# Fitting a minibinder to a histidine phosphatase family protein

How does a small protein grip a surface where greasy side chains, charges of both signs and exposed loop backbone lie side by side? Covering nonpolar groups is generally favorable, but each polar group stripped of its water needs a new partner. This is the problem posed by our target, a histidine phosphatase family protein from Chloroflexota.

Target sequence: MRIRLRAKDITTLPDIALIRHSISQPVPGVSAHTWELTDLGVQRCAALADALRPYALSRLATSDEPKAVTTAETLHTHLNIAAPLIIEPAFRETRRESAAYFDNLGLFRSAIREAMKDAEHVIFGEEAFNAARIRFTTALDALIAAHPGESLGVVTHGTIMAMVLTHWTGVDAYSTWAALEMPAFAVVSGPGRHLVEFKPALDVP

The binder has 76 residues, forming three helices and a long closing loop.

Starting sequence: SERRREANERPLSAEDQALLEQKKAALHEVEANGGDAAQRRQLQLEFQEAVRRAMKARGEITEEEDARPKPYYNGE

All structures and outcomes here are computed predictions, untested by experiment. Each trial makes a substitution in the best binder so far, called the template, and is compared with it.

## The flanks of the site

Trial 1 is I61A, in the binder's closing loop, where Ile61 rests against target Asn104. Would this variant be a stronger or a weaker candidate for binding?

Result: Neither; it is predicted to be about equivalent. Ala61 only grazes Asn104, which suggests that this contact contributes little. The starting design remains the template.

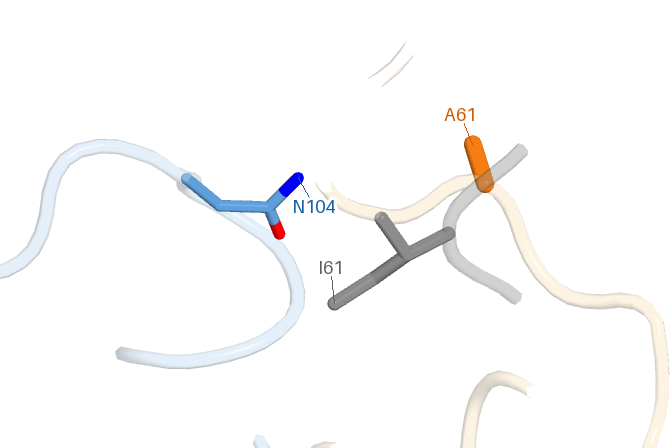
I61A beside target Asn104, with the old side chain in gray, the new one in orange and the target in blue. Each close-up shows one of several predicted models, with close polar atoms joined by dashes; the text follows the consensus of the predictions, so the two can differ.

Trial 2, N8E, changes a helix 1 asparagine that has no lasting contact with the target. Does it reduce affinity?

Result: No, predicted affinity increases, and N8E joins the template. Glu8 forms a salt bridge with target Arg113, as does binder Glu60. Pairing that arginine with acids probably outweighs the loss of binder Lys24's bridge to target Glu114 and binder Val51's contact with target Leu107.

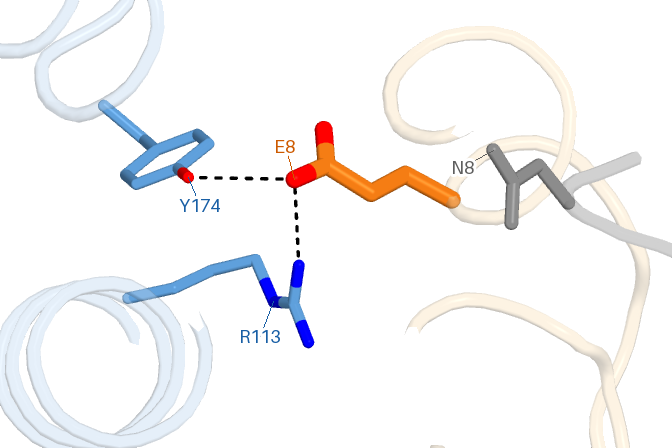
N8E with target Arg113 and Tyr174, the old binder laid onto the new pose.

## The target loop around Val122

Trial 3 turns to Glu31 in helix 2, which hydrogen-bonds to target His121 and the backbone of Val122. Suppose E31K is introduced. What happens to binding?

Result: It is predicted to weaken. Lys31 reaches the backbone of target Ile123 and Gly125 but leaves His121, and binder His28 loses its hydrogen bond to target Asp118. The new bonds apparently fail to repay the disruption around His121.

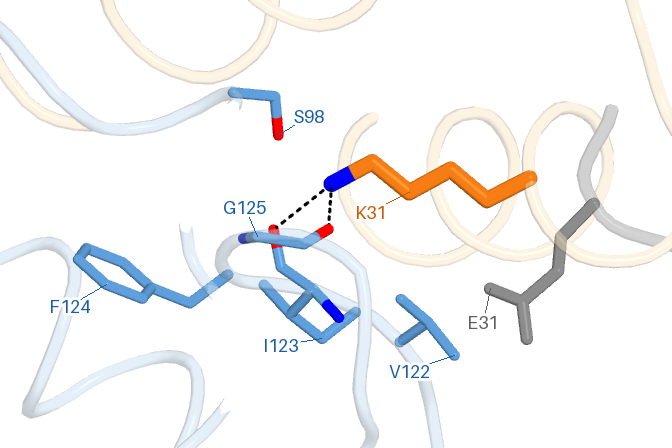
E31K with target Ser98 and Val122 through Gly125, the old binder laid onto the new pose.

Trial 4 is Q44Y. From helix 3, Gln44 hydrogen-bonds to the backbone of target Val122, Ile123 and Gly125. Is binding impaired?

Result: Yes, predicted binding is severely impaired. Tyr44 lies against target Ile123 and Phe124 but makes none of those bonds. A glutamine amide both donates and accepts hydrogen bonds, and a bulky ring is probably a poor substitute against exposed backbone.

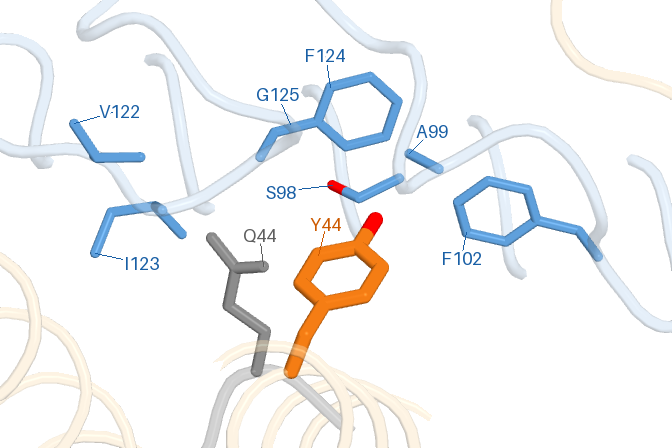
Q44Y with target Phe102 and Val122 through Gly125.

## The aromatic residues of the closing loop

Trial 5, Y72L, alters a loop tyrosine whose backbone pairs with that of target Phe102. Is that bad news for binding?

Result: Yes, modelled binding suffers. Leu72 touches target Tyr101 and Asp103, but the backbone bond disappears, as does the one between binder Lys70 and target Asp103. The tyrosine may help hold the main chain in position for this pairing.

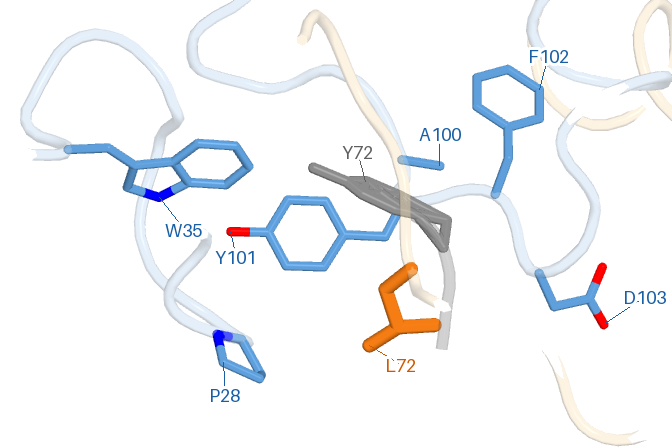
Y72L with target Trp35, Tyr101, Phe102 and Asp103.

Trial 6 moves next door to binder Tyr73, which leans on target Trp35. If Y73N is made, does binding suffer?

Result: Yes, it is expected to. Asn73 still meets Trp35 and adds target Tyr101, but binder Tyr72 loses its backbone bond to target Phe102. A small amide probably supports the loop less well than an aromatic ring does.

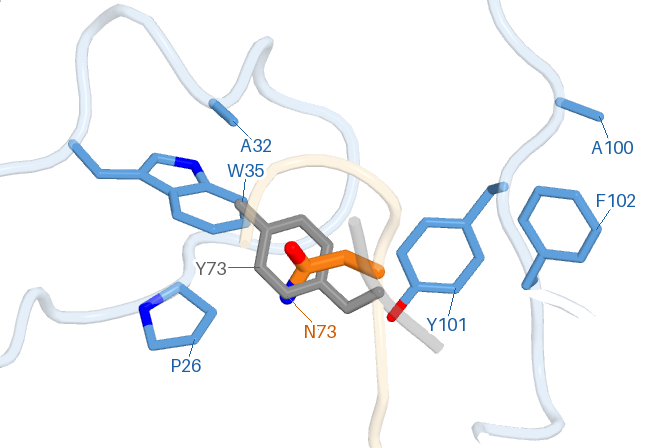
Y73N with target Pro26, Trp35, Tyr101 and Phe102.

## Along the helices and the loop

Trial 7 is L27I, in helix 2, where Leu27 only brushes target Val122 and Ile123. Is this a stronger or a weaker candidate?

Result: Neither; the two are computed to be about level. Ile27 sits more snugly against Ile123, but either isomer seems adequate, and the template keeps leucine.

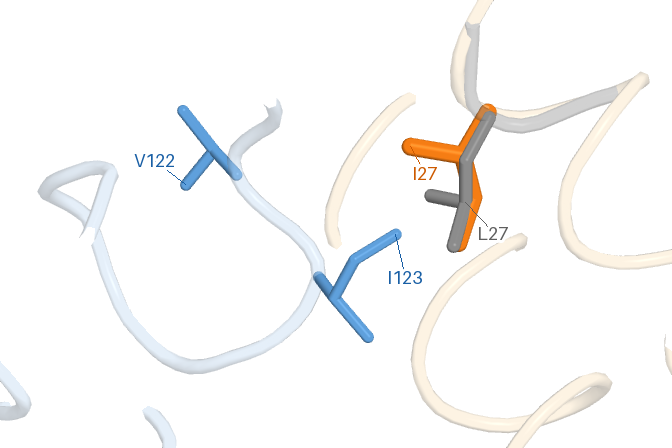
L27I with target Val122 and Ile123.

Trial 8, R58H, replaces a helix 3 arginine lying near another positive charge, target Arg113. Does it reduce affinity?

Result: No, predicted affinity stays steady. His58 has no persistent target contact. Removing a repulsion may gain little because binder Glu8 and Glu60 already offset the charge of Arg113.

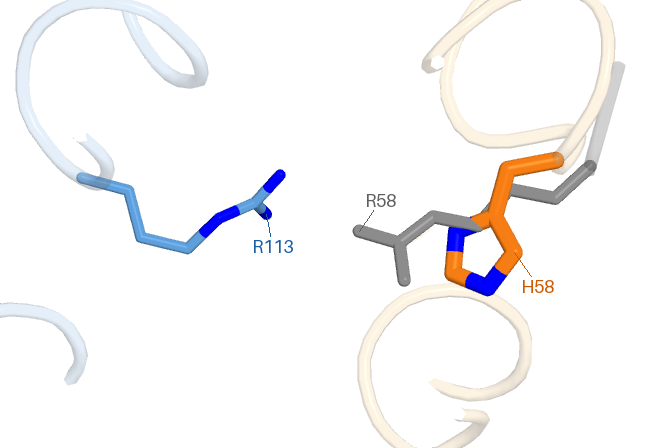
R58H with target Arg113.

Trial 9 concerns the binder's loop residue Asn74, which hydrogen-bonds to target Arg96 and the Ala99 backbone and touches Ala100 and Phe108. Suppose we introduce N74Y. What happens?

Result: Little change is predicted. Tyr74 keeps the Ala99 bond and spreads onto target Tyr101 and Phe102. However, the Arg96 hydrogen bond goes and binder Arg41 lets go of target Ser98, so gains and losses may cancel.

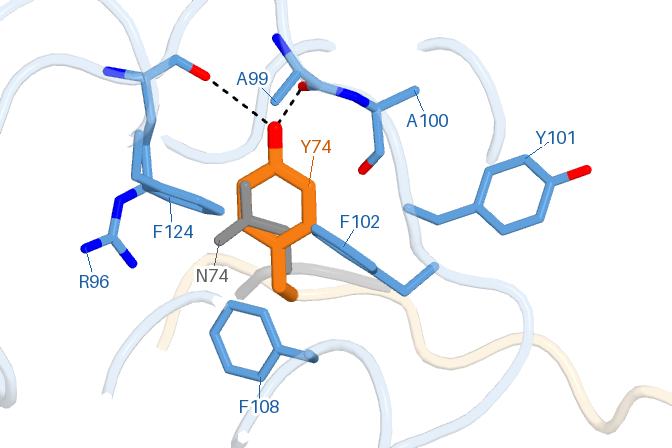
N74Y with target Arg96, Ala99 through Phe102, and Phe108.

Trial 10 is K24L, in helix 2. In the current template, Lys24 lies against target Asp118. Is binding impaired?

Result: Yes, the predicted loss is large. Leu24 settles on target Ile123, while binder Met55 leaves target Ser110 and binder Glu60 loses its bridge to target Arg113. A positive charge near the target's acidic Glu114 and Asp118 may help seat the binder, though the lysine's own contact hardly explains so large a drop.

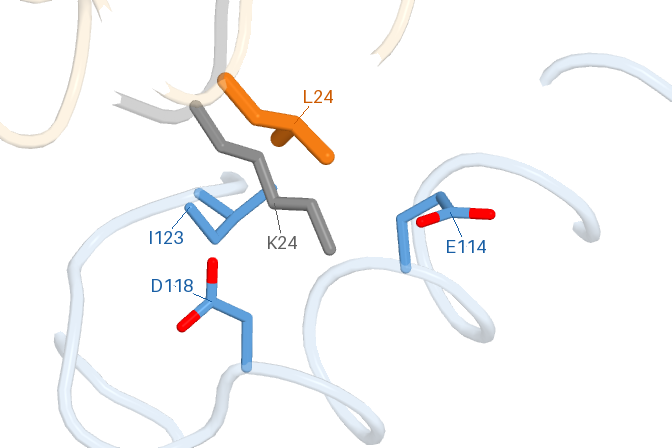
K24L with target Glu114, Asp118 and Ile123.

Trial 11, I61Y, revisits the loop isoleucine, which now rests on target Leu107. Is this bad news?

Result: Yes, predicted binding falls. Tyr61 contacts target Asn104 instead, and binder Lys70 and Tyr72 lose their backbone bonds to the target. Since alanine is tolerated in the starting design, the likely trouble is excess bulk displacing the loop.

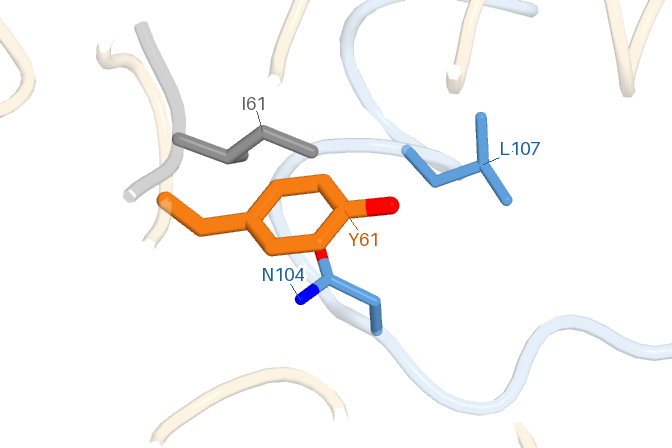
I61Y with target Asn104 and Leu107.

Trial 12 takes up binder Lys70, whose backbone pairs with that of target Asp103. If K70R is made, does binding suffer?

Result: No, it is expected to hold steady. Arg70 keeps the same bond. Exchanging one long cation for another plausibly matters little when the main chain makes the contact.

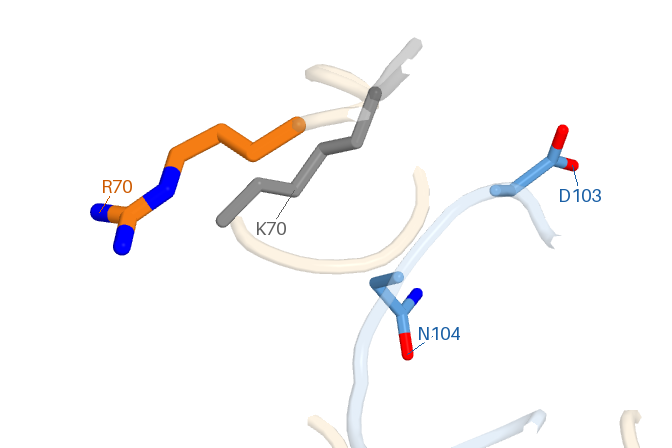
K70R with target Asp103 and Asn104.

## The target helix around Ser110 and the loop beyond

Trial 13 is V51L. In helix 3, Val51 scarcely reaches target Ser110 and Glu114. Would the variant be a stronger or a weaker candidate?

Result: Stronger, by prediction, and V51L joins N8E in the template. Leu51 nestles against target Leu107, Ser110, Ala111 and Glu114. Leucine extends one carbon farther than valine and probably fills a gap between the two helices.

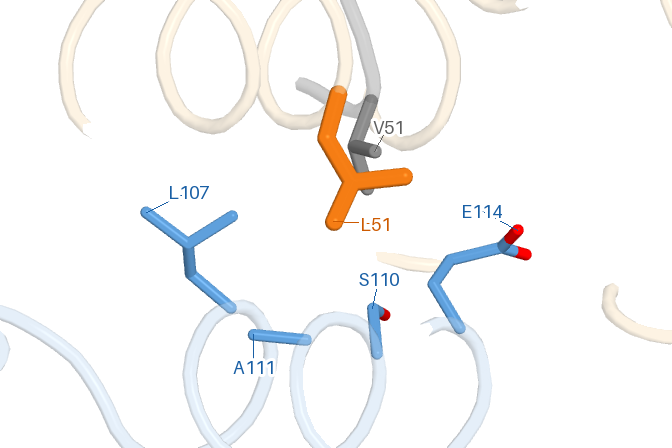
V51L with target Leu107, Ser110, Ala111 and Glu114.

Trial 14, E31Q, returns to the helix 2 glutamate, which lies against target His121 and bonds to the Val122 backbone. Does it reduce affinity?

Result: No, modelled affinity is about the same. Gln31 keeps both contacts and adds a bond to the backbone of target Glu120. The negative charge therefore seems dispensable, although the template retains Glu31.

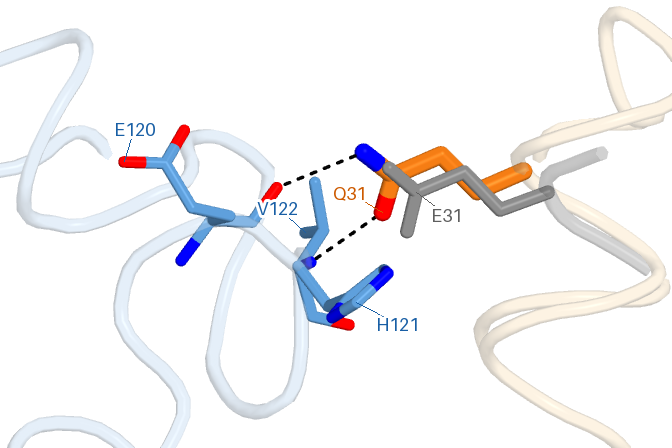
E31Q with target Glu120, His121 and Val122.

Trial 15 starts from that same glutamate and its contacts with target His121 and Val122. Suppose E31L is introduced. What happens to binding?

Result: It is predicted to weaken. Leu31 touches Val122, but its side chain cannot hydrogen-bond. As with lysine, the His121 contact goes, along with the bond from binder His28 to target Asp118. Together, the variants suggest a need for a polar group shaped to meet the Val122 backbone while staying beside His121.

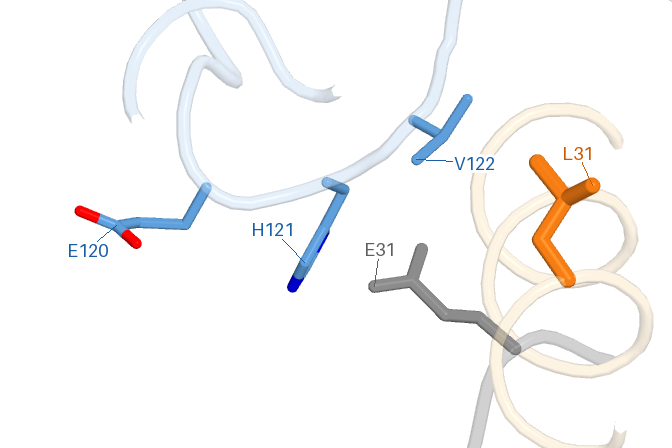
E31L with target Glu120, His121 and Val122.

## The binder's ends and the middle of the interface

Trial 16 is R4L, in helix 1. Arg4 hydrogen-bonds to target Ser110 and the Gly106 backbone, close to the target's positive Arg109 and Arg113. Is the substitution bad news?

Result: No, the prediction is neutral. Leu4 makes only glancing contact with Arg109. Relief from repulsion may balance the lost hydrogen bonds.

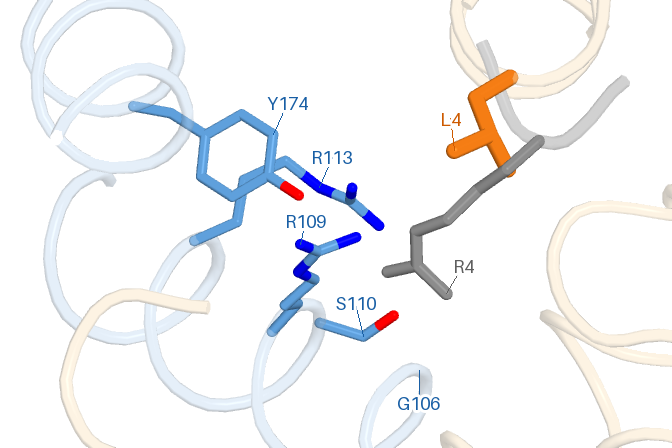
R4L with target Gly106, Arg109, Ser110 and Arg113.

Trial 17 involves the binder's terminal Glu76, which bonds to target Ser24, touches target Trp35 and bonds through its backbone to target Arg20. If E76D is made, does binding suffer?

Result: No, computed binding holds steady. Asp76 forms salt bridges with target Arg20 and Arg96, but leaves Ser24 and Trp35 and approaches the target's negative Glu93. Those costs probably offset the new attraction.

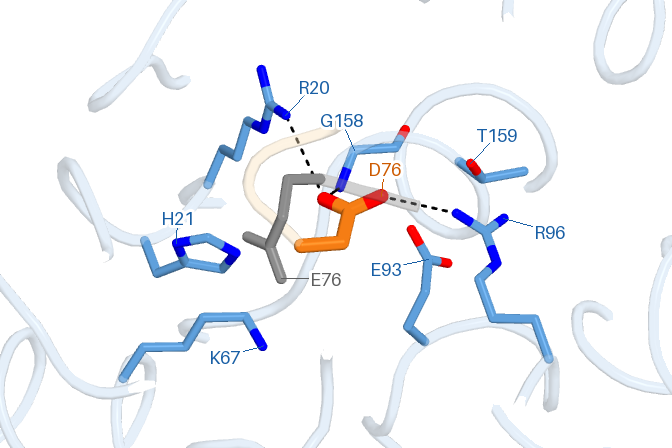
E76D with target Arg20, Glu93 and Arg96.

Trial 18, L51K, changes the helix 3 leucine seated against target Leu107, Ser110, Ala111 and Glu114. Is binding impaired?

Result: Yes, predicted binding is impaired, so leucine stays. Lys51 gains a salt bridge to Glu114 but loses Ala111, and binder Phe47 comes away from target Ile123. The bridge probably cannot repay the poorer packing and the cost of partly burying a charge.

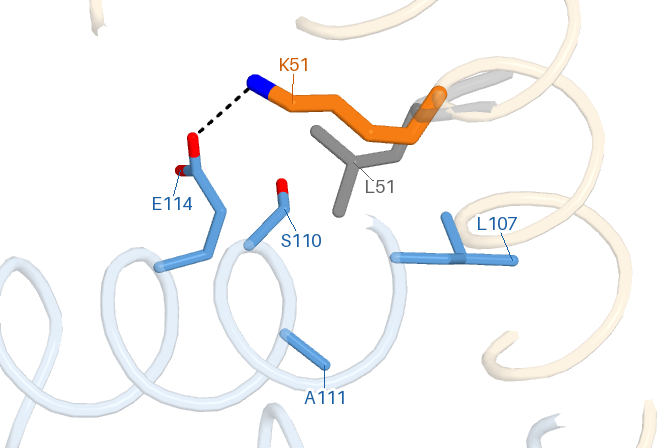
L51K with target Leu107, Ser110, Ala111 and Glu114.

## What this target wants from a binder

The best design overall is N8E/V51L. It is predicted to be far better than the starting binder, and its interface is modelled with confidence.

Final sequence: SERRREAEERPLSAEDQALLEQKKAALHEVEANGGDAAQRRQLQLEFQEALRRAMKARGEITEEEDARPKPYYNGE

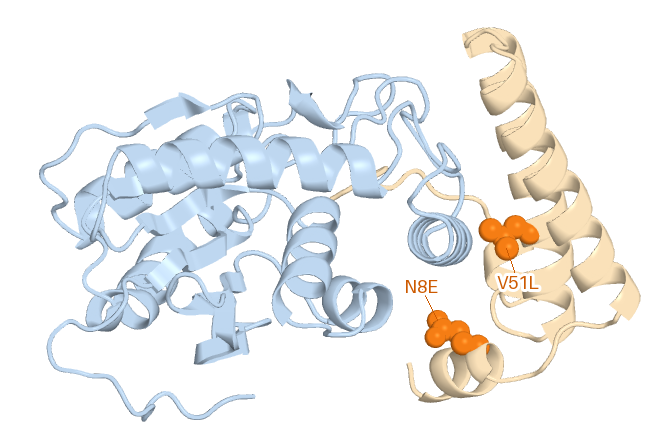
The final complex, with the target in pale blue, the binder in pale orange and the N8E/V51L side chains as orange spheres.

Against the target helix, the predictions favor an acid at binder position 8 to pair with target Arg113, and a nonpolar side chain with leucine's reach at position 51. Against the target's Val122 loop, they favor hydrogen-bonding partners for the backbone: glutamine at binder position 44, and glutamate or glutamine at 31. They also favor keeping binder Lys24 near the target's acids, and binder Tyr72 and Tyr73 where the closing loop meets the target's aromatic residues.

Binder positions 4, 27, 58, 70, 74 and 76 tolerate the substitutions tried, without a clear predicted gain. The largest predicted losses come from tyrosine at 44 and leucine at 24. The predictions also disfavor lysine or leucine at 31, lysine at 51, tyrosine at 61, leucine at 72 and asparagine at 73. On this surface, a new contact is worth judging by what it displaces, especially when that is a hydrogen bond to the target's backbone.